# Side-chain changes in a nanobody directed at a PadR-family regulator

The target is a transcription regulator PadR N-terminal domain-containing protein from the Terrabacteria group.

Target sequence: MDSQLKRGLVEYCVLANLAEGDSYGYEIVKSISKLMPITESTLYPILKRLEQQQKVKTYSKEHNGRLRKYYRITGEGRNSIADFLVSWGEVEKIHQYIKGSVENG

Starting nanobody (VHH) sequence: EVQLVESGGGVVQPGGSLRLSCAASGFIISTSIMYWYRQAAGIERELIARIYNTGSTFYVDSVKGRFTISRDNSENTMYLQMNSLRAEDTGLYYCAKQSLLQRLLGLPPIWGQGTLVTVSS

In silico complex, binder last:
Amino acid sequence: MDSQLKRGLVEYCVLANLAEGDSYGYEIVKSISKLMPITESTLYPILKRLEQQQKVKTYSKEHNGRLRKYYRITGEGRNSIADFLVSWGEVEKIHQYIKGSVENG
Amino acid sequence: EVQLVESGGGVVQPGGSLRLSCAASGFIISTSIMYWYRQAAGIERELIARIYNTGSTFYVDSVKGRFTISRDNSENTMYLQMNSLRAEDTGLYYCAKQSLLQRLLGLPPIWGQGTLVTVSS
């Protein structure tokens, strides 16, 4: 998969992960790595961009006696997911058309 | 070819109103995220509003409650209604579009040429 496309898709995977509950960097890497390998060095620029776009917010919370930076999805982040799903639906229609042509021919 | 043409800018007194238009050609506006940005002299362009393909909208705090973004899909045109204008709203106003594919590939938005809004007494 093209590396730029992968980073673009990871951005939406991060939002989807946070839509299930607030999380922190290491936990997000662990969750997304089940789908595709990423590192914290790849993740943190994405999280910074999402914060700048107001799609996530941050706060500090104690975890095992230490402060951690947590991320929480915003309404803008949820709007971004909804937009992705609608736009991807058009790609799915094209895919199904192509698949049907190959299977029928 | 994708083109965006802004219009409706002008000179207005503080407290006044203007309606900007962004006429799109070469794509269907409801298939992309559409944006309004503005640029004051000596400052980078700033996002002020966007409308998603779902119809959901976003406004930055400085314009929320005063500006309204909308679109007319039958005319393939986006609008920005600007009310209660202030001197700090002076600048070049740009519309922009960015499809899902542009976002996934890290490609920049496609910009219009801008329309000037001047708020002064």

The site is largely helical. The binder's CDR2 loop faces a mostly polar stretch that includes target Glu76, Asn79 and Asp83, while CDR3 meets a hydrophobic patch around target Leu5, Leu9, Tyr12, Phe84 and Trp88. Numbering is sequential along each chain and follows no antibody scheme.

All structures and outcomes here are computed predictions, untested by experiment. Each mutant changes one binder residue in the working design, the best so far, and is compared with that design.

1. Gly106Pro replaces a CDR3 glycine that only grazes target Gln4. When introduced into this binder, the change is predicted to impair binding. No reliable pose emerges. The slight original contact does not explain the loss, though proline may restrict a backbone shape that glycine allows.

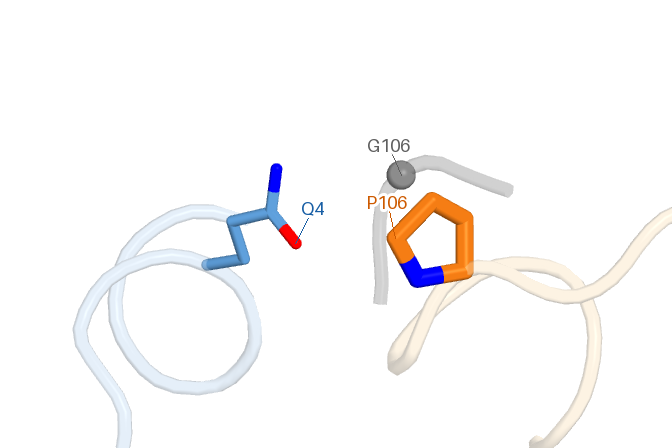
Gly106Pro beside target Gln4, with the old side chain in gray, the new one in orange and target residues in blue. The close-ups each come from a single predicted structure, whose polar contacts are dashed; the text counts only contacts that most of the models share.

2. Tyr52His alters a CDR2 tyrosine that hydrogen-bonds to target Glu76 and lies against Glu76, Asn79 and Asp83. For this mutant, the modelled association is disfavored relative to the working design. Its placement is uncertain, but the smaller ring probably cannot span the same surface.

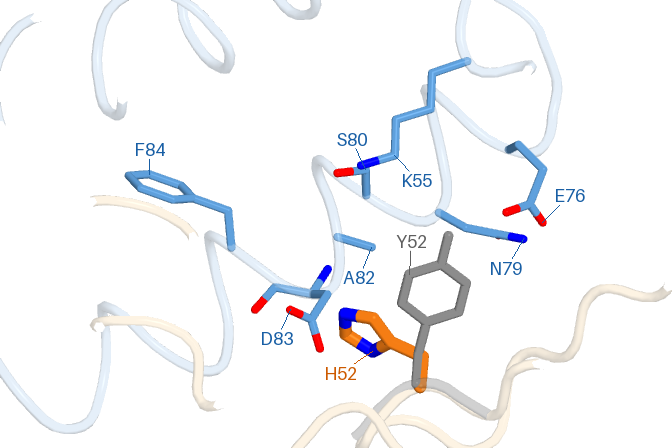
Tyr52His laid onto the working design's pose, among target residues including Glu76, Asn79 and Asp83.

3. Tyr52Asp puts a short acid in place of the same tyrosine, next to target Glu76, Asn79 and Asp83. All told, the mutant is predicted to bind more weakly. Its contacts cannot be assigned, although a carboxylate would plausibly be repelled by the neighboring target acids.

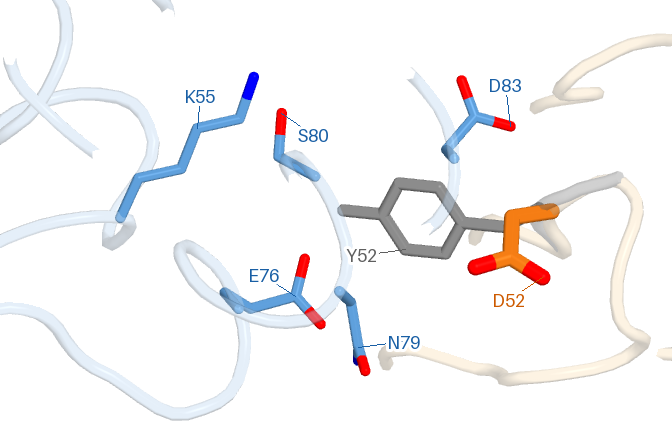
Tyr52Asp laid onto the working design's pose, with target Lys55, Glu76, Asn79, Ser80 and Asp83.

4. Arg50Trp exchanges a CDR2 arginine that forms a salt bridge with target Glu76. Applied to the working design, it disfavors binding in the prediction. No dependable complex results. The bulky indole may fit poorly while giving up the charge pairing.

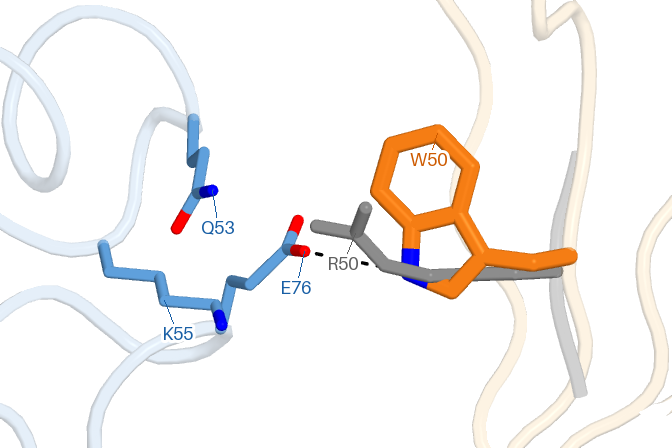
Arg50Trp with target Gln53, Lys55 and Glu76.

5. Leu104Ser changes a CDR3 leucine nestled against target Leu5, Gly8, Leu9 and Tyr12. The resulting binder is a weaker predicted hit than the working design. Its pose is unresolved, but a small polar serine presumably leaves this hydrophobic patch uncovered.

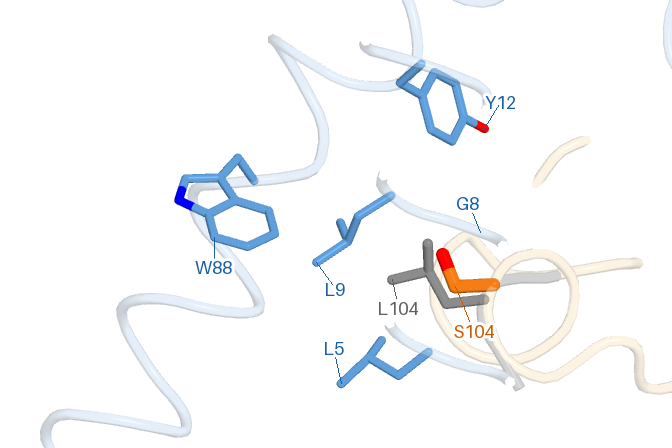
Leu104Ser with target Leu5, Gly8, Leu9, Tyr12 and Trp88.

6. Thr57Ser removes a methyl group from a CDR2 residue in glancing contact with target Glu76 and Asn79. In this binder, it has no appreciable effect on predicted binding. Serine still brushes Glu76, and the methyl seems to matter little. The working design keeps Thr57.

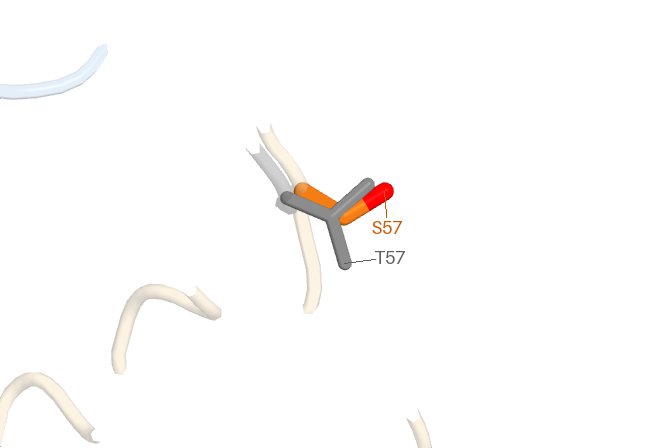
Thr57Ser, with no target residue near enough to be drawn.

7. Tyr52Lys substitutes a flexible cation for the ring lying on target Glu76, Asn79 and Asp83. The computed association is disfavored relative to the working design. The mutant cannot be placed with confidence, and complementary charge apparently does not make up for the lost ring.

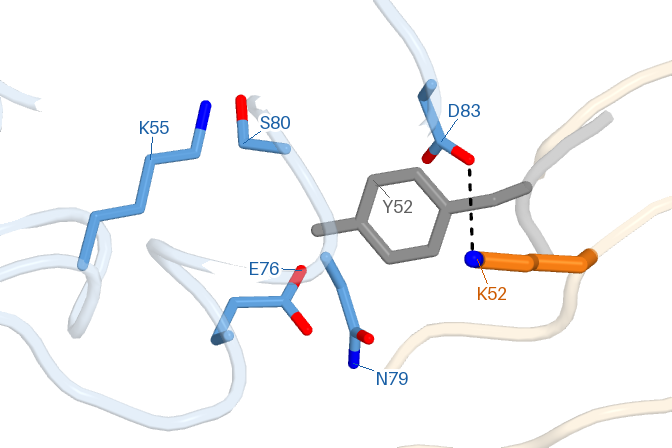
Tyr52Lys among target residues including Glu76, Asn79 and Asp83.

8. Asn53Val replaces a CDR2 asparagine that hydrogen-bonds to target Asp83 and Ser87, touches Asp83 and Val86, and also bonds to Asp83 through its backbone. Overall, the mutant is predicted to bind more strongly, and it becomes the working design. Valine gives up the side-chain hydrogen bonds but keeps the backbone bond and the packing, while binder Thr54 now reaches target Val86. Nonpolar contact near Val86 seems worth more than polar bonds that compete with water.

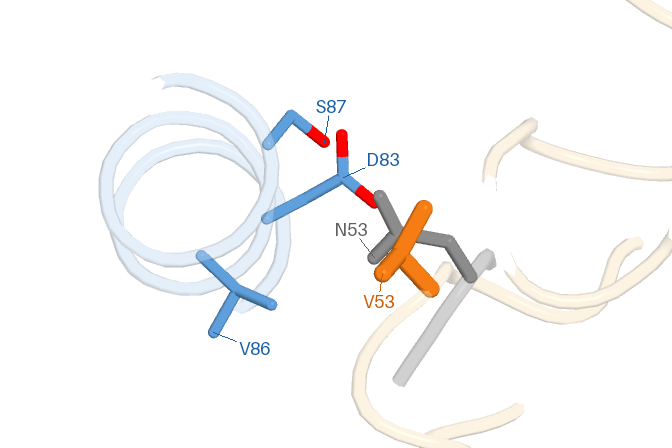
Asn53Val with target Asp83, Val86 and Ser87.

9. Ile33Ala shortens a CDR1 isoleucine that rests on target Asp83. Applied to the working design, it favors modelled binding and is carried forward. Alanine makes no lasting target contact, but binder Tyr52 now meets target Ser80, binder Ser56 meets target Asn79, and binder Phe58 regains its starting contact with target Gln54. Removing bulk may let CDR2 settle closer.

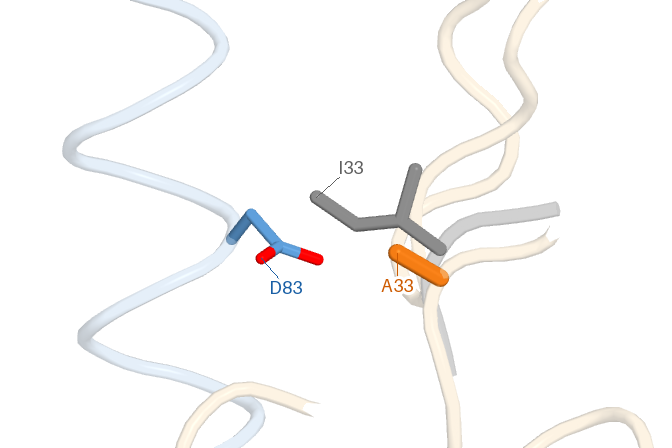
Ile33Ala beside target Asp83.

10. Tyr52Leu replaces the tyrosine, which at this stage lies against target Asn79, Ser80 and Asp83. This binder is a far weaker predicted hit than the working design. Leucine retains Asn79 and Asp83 but loses Ser80, and binder Ser56 trades its packing against target Asn79 for a hydrogen bond. Hydrophobicity alone appears insufficient without tyrosine's flat shape and reach.

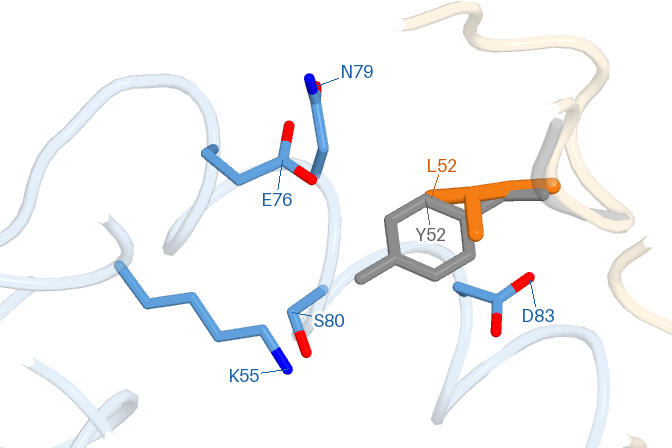
Tyr52Leu among target residues including Asn79, Ser80 and Asp83.

11. Arg103Asn alters a CDR3 arginine that hydrogen-bonds to target Tyr12 and forms a salt bridge with Asp83. Once introduced, it is expected to impair binding. Asparagine only skims target Gln4 and Tyr12, and probably lacks both the length and the charge to engage Asp83.

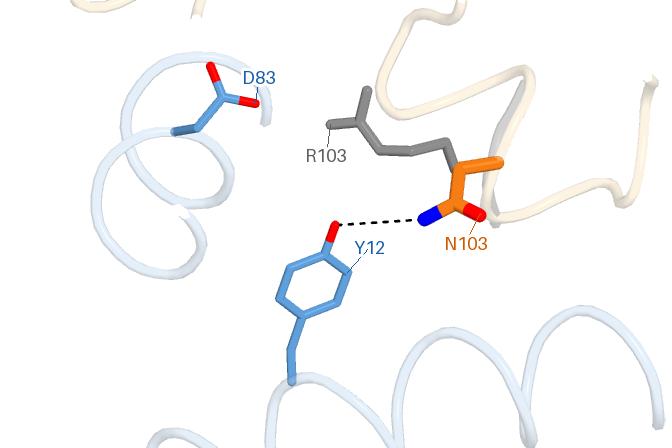
Arg103Asn with target Tyr12 and Asp83.

12. Leu100Tyr enlarges a CDR3 leucine seated among target Tyr12, Phe84, Ser87 and Trp88. For this mutant, predicted association is heavily disfavored relative to the working design. No trustworthy pose is found. The pocket may be too tight for a rigid ring with a polar tip.

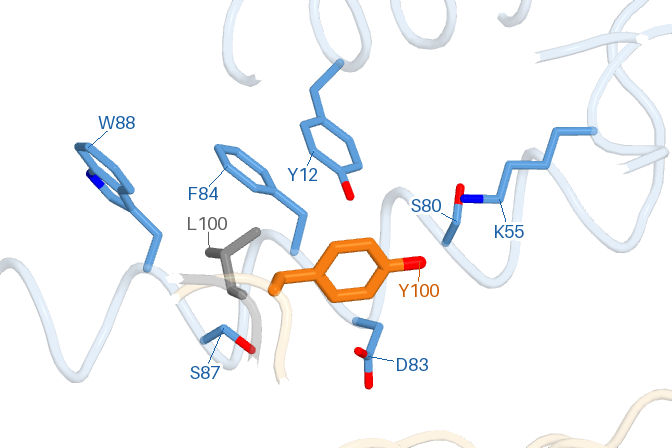
Leu100Tyr among target residues including Tyr12, Phe84, Ser87 and Trp88.

13. Arg50Tyr exchanges the arginine paired with target Glu76 for a neutral aromatic residue. All told, the mutant is computed to bind more strongly, and the change is kept. Tyrosine both hydrogen-bonds to Glu76 and lies against it. Since tryptophan fares worse than arginine in an earlier background, the benefit probably reflects tyrosine's particular shape and hydroxyl more than aromaticity itself.

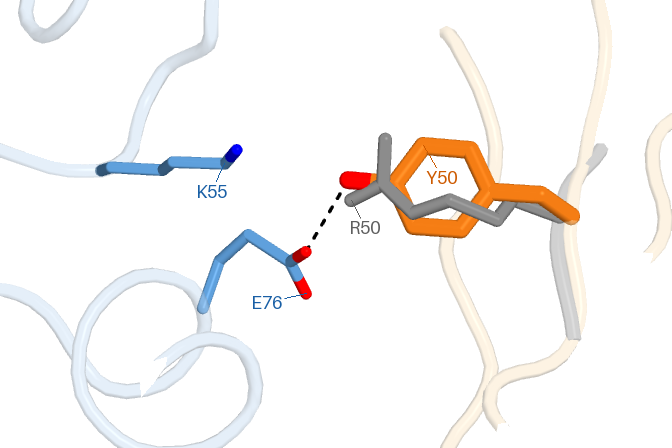
Arg50Tyr with target Lys55 and Glu76.

14. Phe58Arg replaces a CDR2 phenylalanine that leans on target Gln54 and Glu76. Applied to the working design, it strongly disfavors predicted binding. Arginine touches Glu76 and forms a salt bridge with it, but loses Gln54. The new charge pair seems a poor exchange for the ring's broad contact.

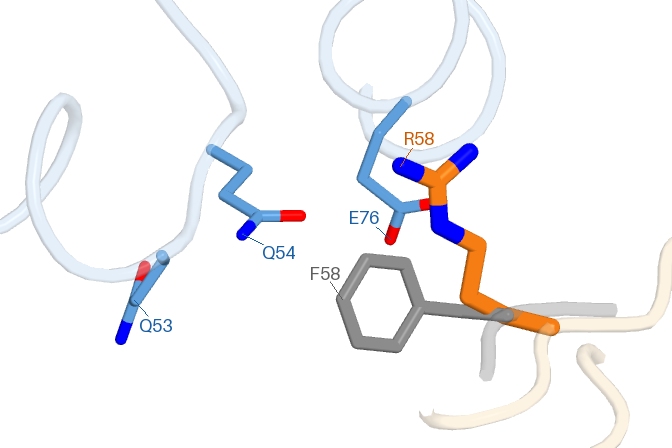
Phe58Arg with target Gln53, Gln54 and Glu76.

15. Val53Ser changes the valine that touches target Val86 and bonds through its backbone to Asp83. The serine binder is a weaker modelled hit than the working design. It keeps the backbone bond and adds a side-chain hydrogen bond to Asp83, but leaves Val86. As with asparagine, polar bonding appears less useful here than a nonpolar side chain.

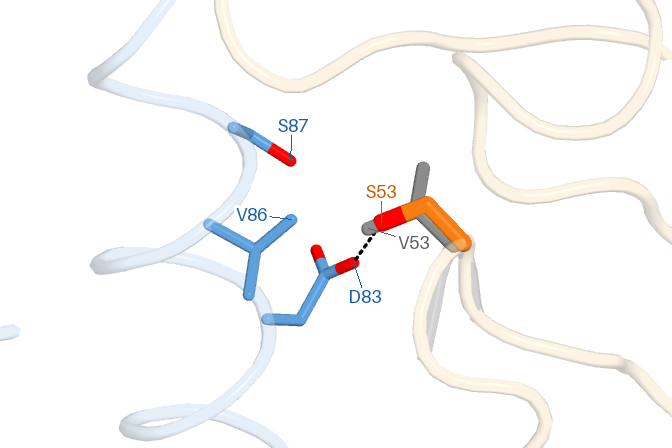
Val53Ser with target Asp83, Val86 and Ser87.

16. Tyr52Asn replaces the tyrosine, now hydrogen-bonded to target Glu76 and lying along Asn79, Ser80 and Asp83. When introduced into this binder, it is predicted to impair binding severely. Only the Asp83 contact survives, which suggests that the short amide cannot cover this stretch of helix.

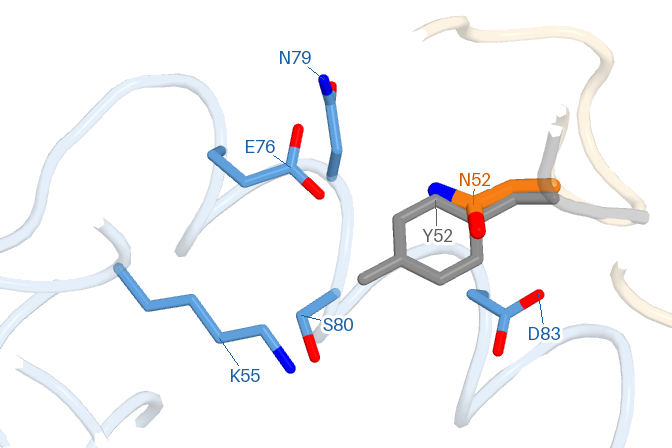
Tyr52Asn among target residues including Glu76, Asn79, Ser80 and Asp83.

17. Leu104Ser, made this time in the current working design, again removes the leucine from target Leu5, Gly8, Leu9 and Tyr12. The modelled association is greatly disfavored. The pose is once more uncertain, and the changes retained in CDR1 and CDR2 apparently cannot compensate for this hydrophobic anchor.

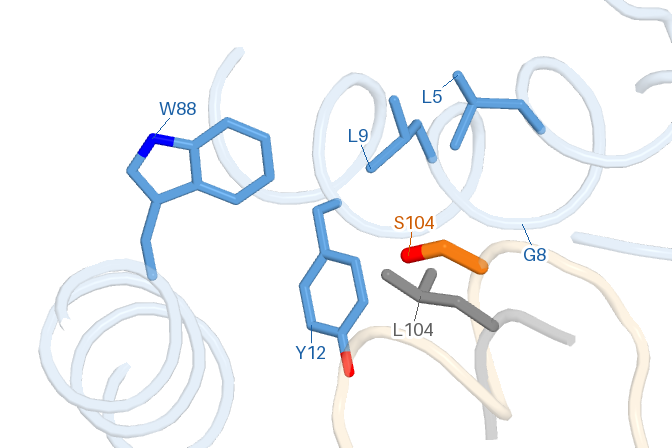
Leu104Ser beside target Leu5, Gly8, Leu9, Tyr12 and Trp88.

18. Phe58Leu puts a smaller aliphatic side chain in place of the ring against target Gln54 and Glu76. Overall, the mutant is predicted to bind far more weakly. Leucine contacts only Glu76, and that target residue loses both its packing with binder Tyr50 and its hydrogen bond from binder Tyr52. The phenyl ring may therefore support the neighboring tyrosines as well as reach target Gln54.

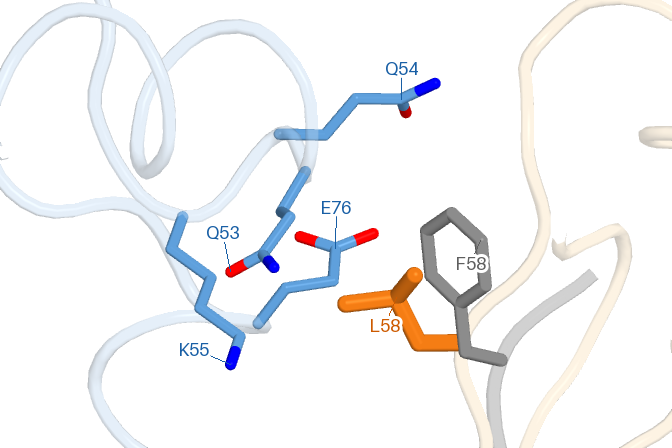
Phe58Leu with target Gln53, Gln54, Lys55 and Glu76.

The best design of the series is Ile33Ala + Arg50Tyr + Asn53Val. Its predicted binding is far better than that of the start, and its interface is modelled with moderate confidence.

Final sequence: EVQLVESGGGVVQPGGSLRLSCAASGFIISTSAMYWYRQAAGIERELIAYIYVTGSTFYVDSVKGRFTISRDNSENTMYLQMNSLRAEDTGLYYCAKQSLLQRLLGLPPIWGQGTLVTVSS

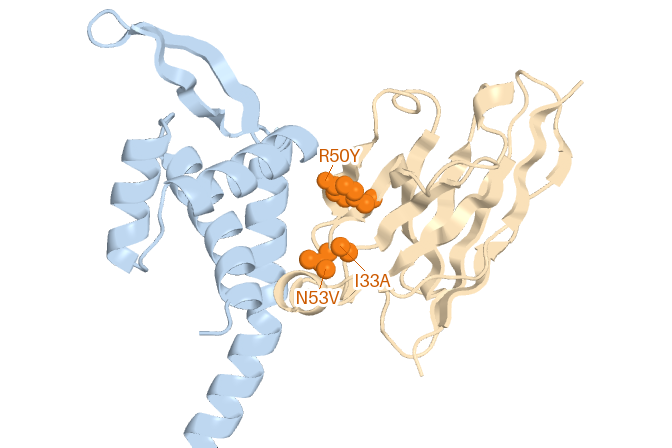
The whole final complex, with the target in pale blue, the binder in pale orange and the side chains of Ile33Ala + Arg50Tyr + Asn53Val as orange spheres.

The predictions favor a binder that covers both parts of the site. In CDR3, Leu100 fits among the target's aromatic residues, Leu104 covers the helix from target Leu5 to Tyr12, and Arg103 supplies a long cation for target Asp83. Binder Leu101 also touches target Val91, although no mutant tests it.

In CDR2, the predictions favor an aromatic cluster around target Glu76, with binder Tyr50 and Tyr52 providing hydrogen bonds and Phe58 extending to target Gln54. Binder position 53 does best with a compact nonpolar side chain against target Val86, and position 33 in CDR1 with a small one.

On the binder, the predictions argue against replacing Tyr52 or Phe58, shortening Arg103, and placing tryptophan at 50, small polar residues at 53 or 104, tyrosine at 100 or proline at 106. Despite the target's acidic residues, positive charge at binder positions 50, 52 and 58 is less favored than a well-fitted ring.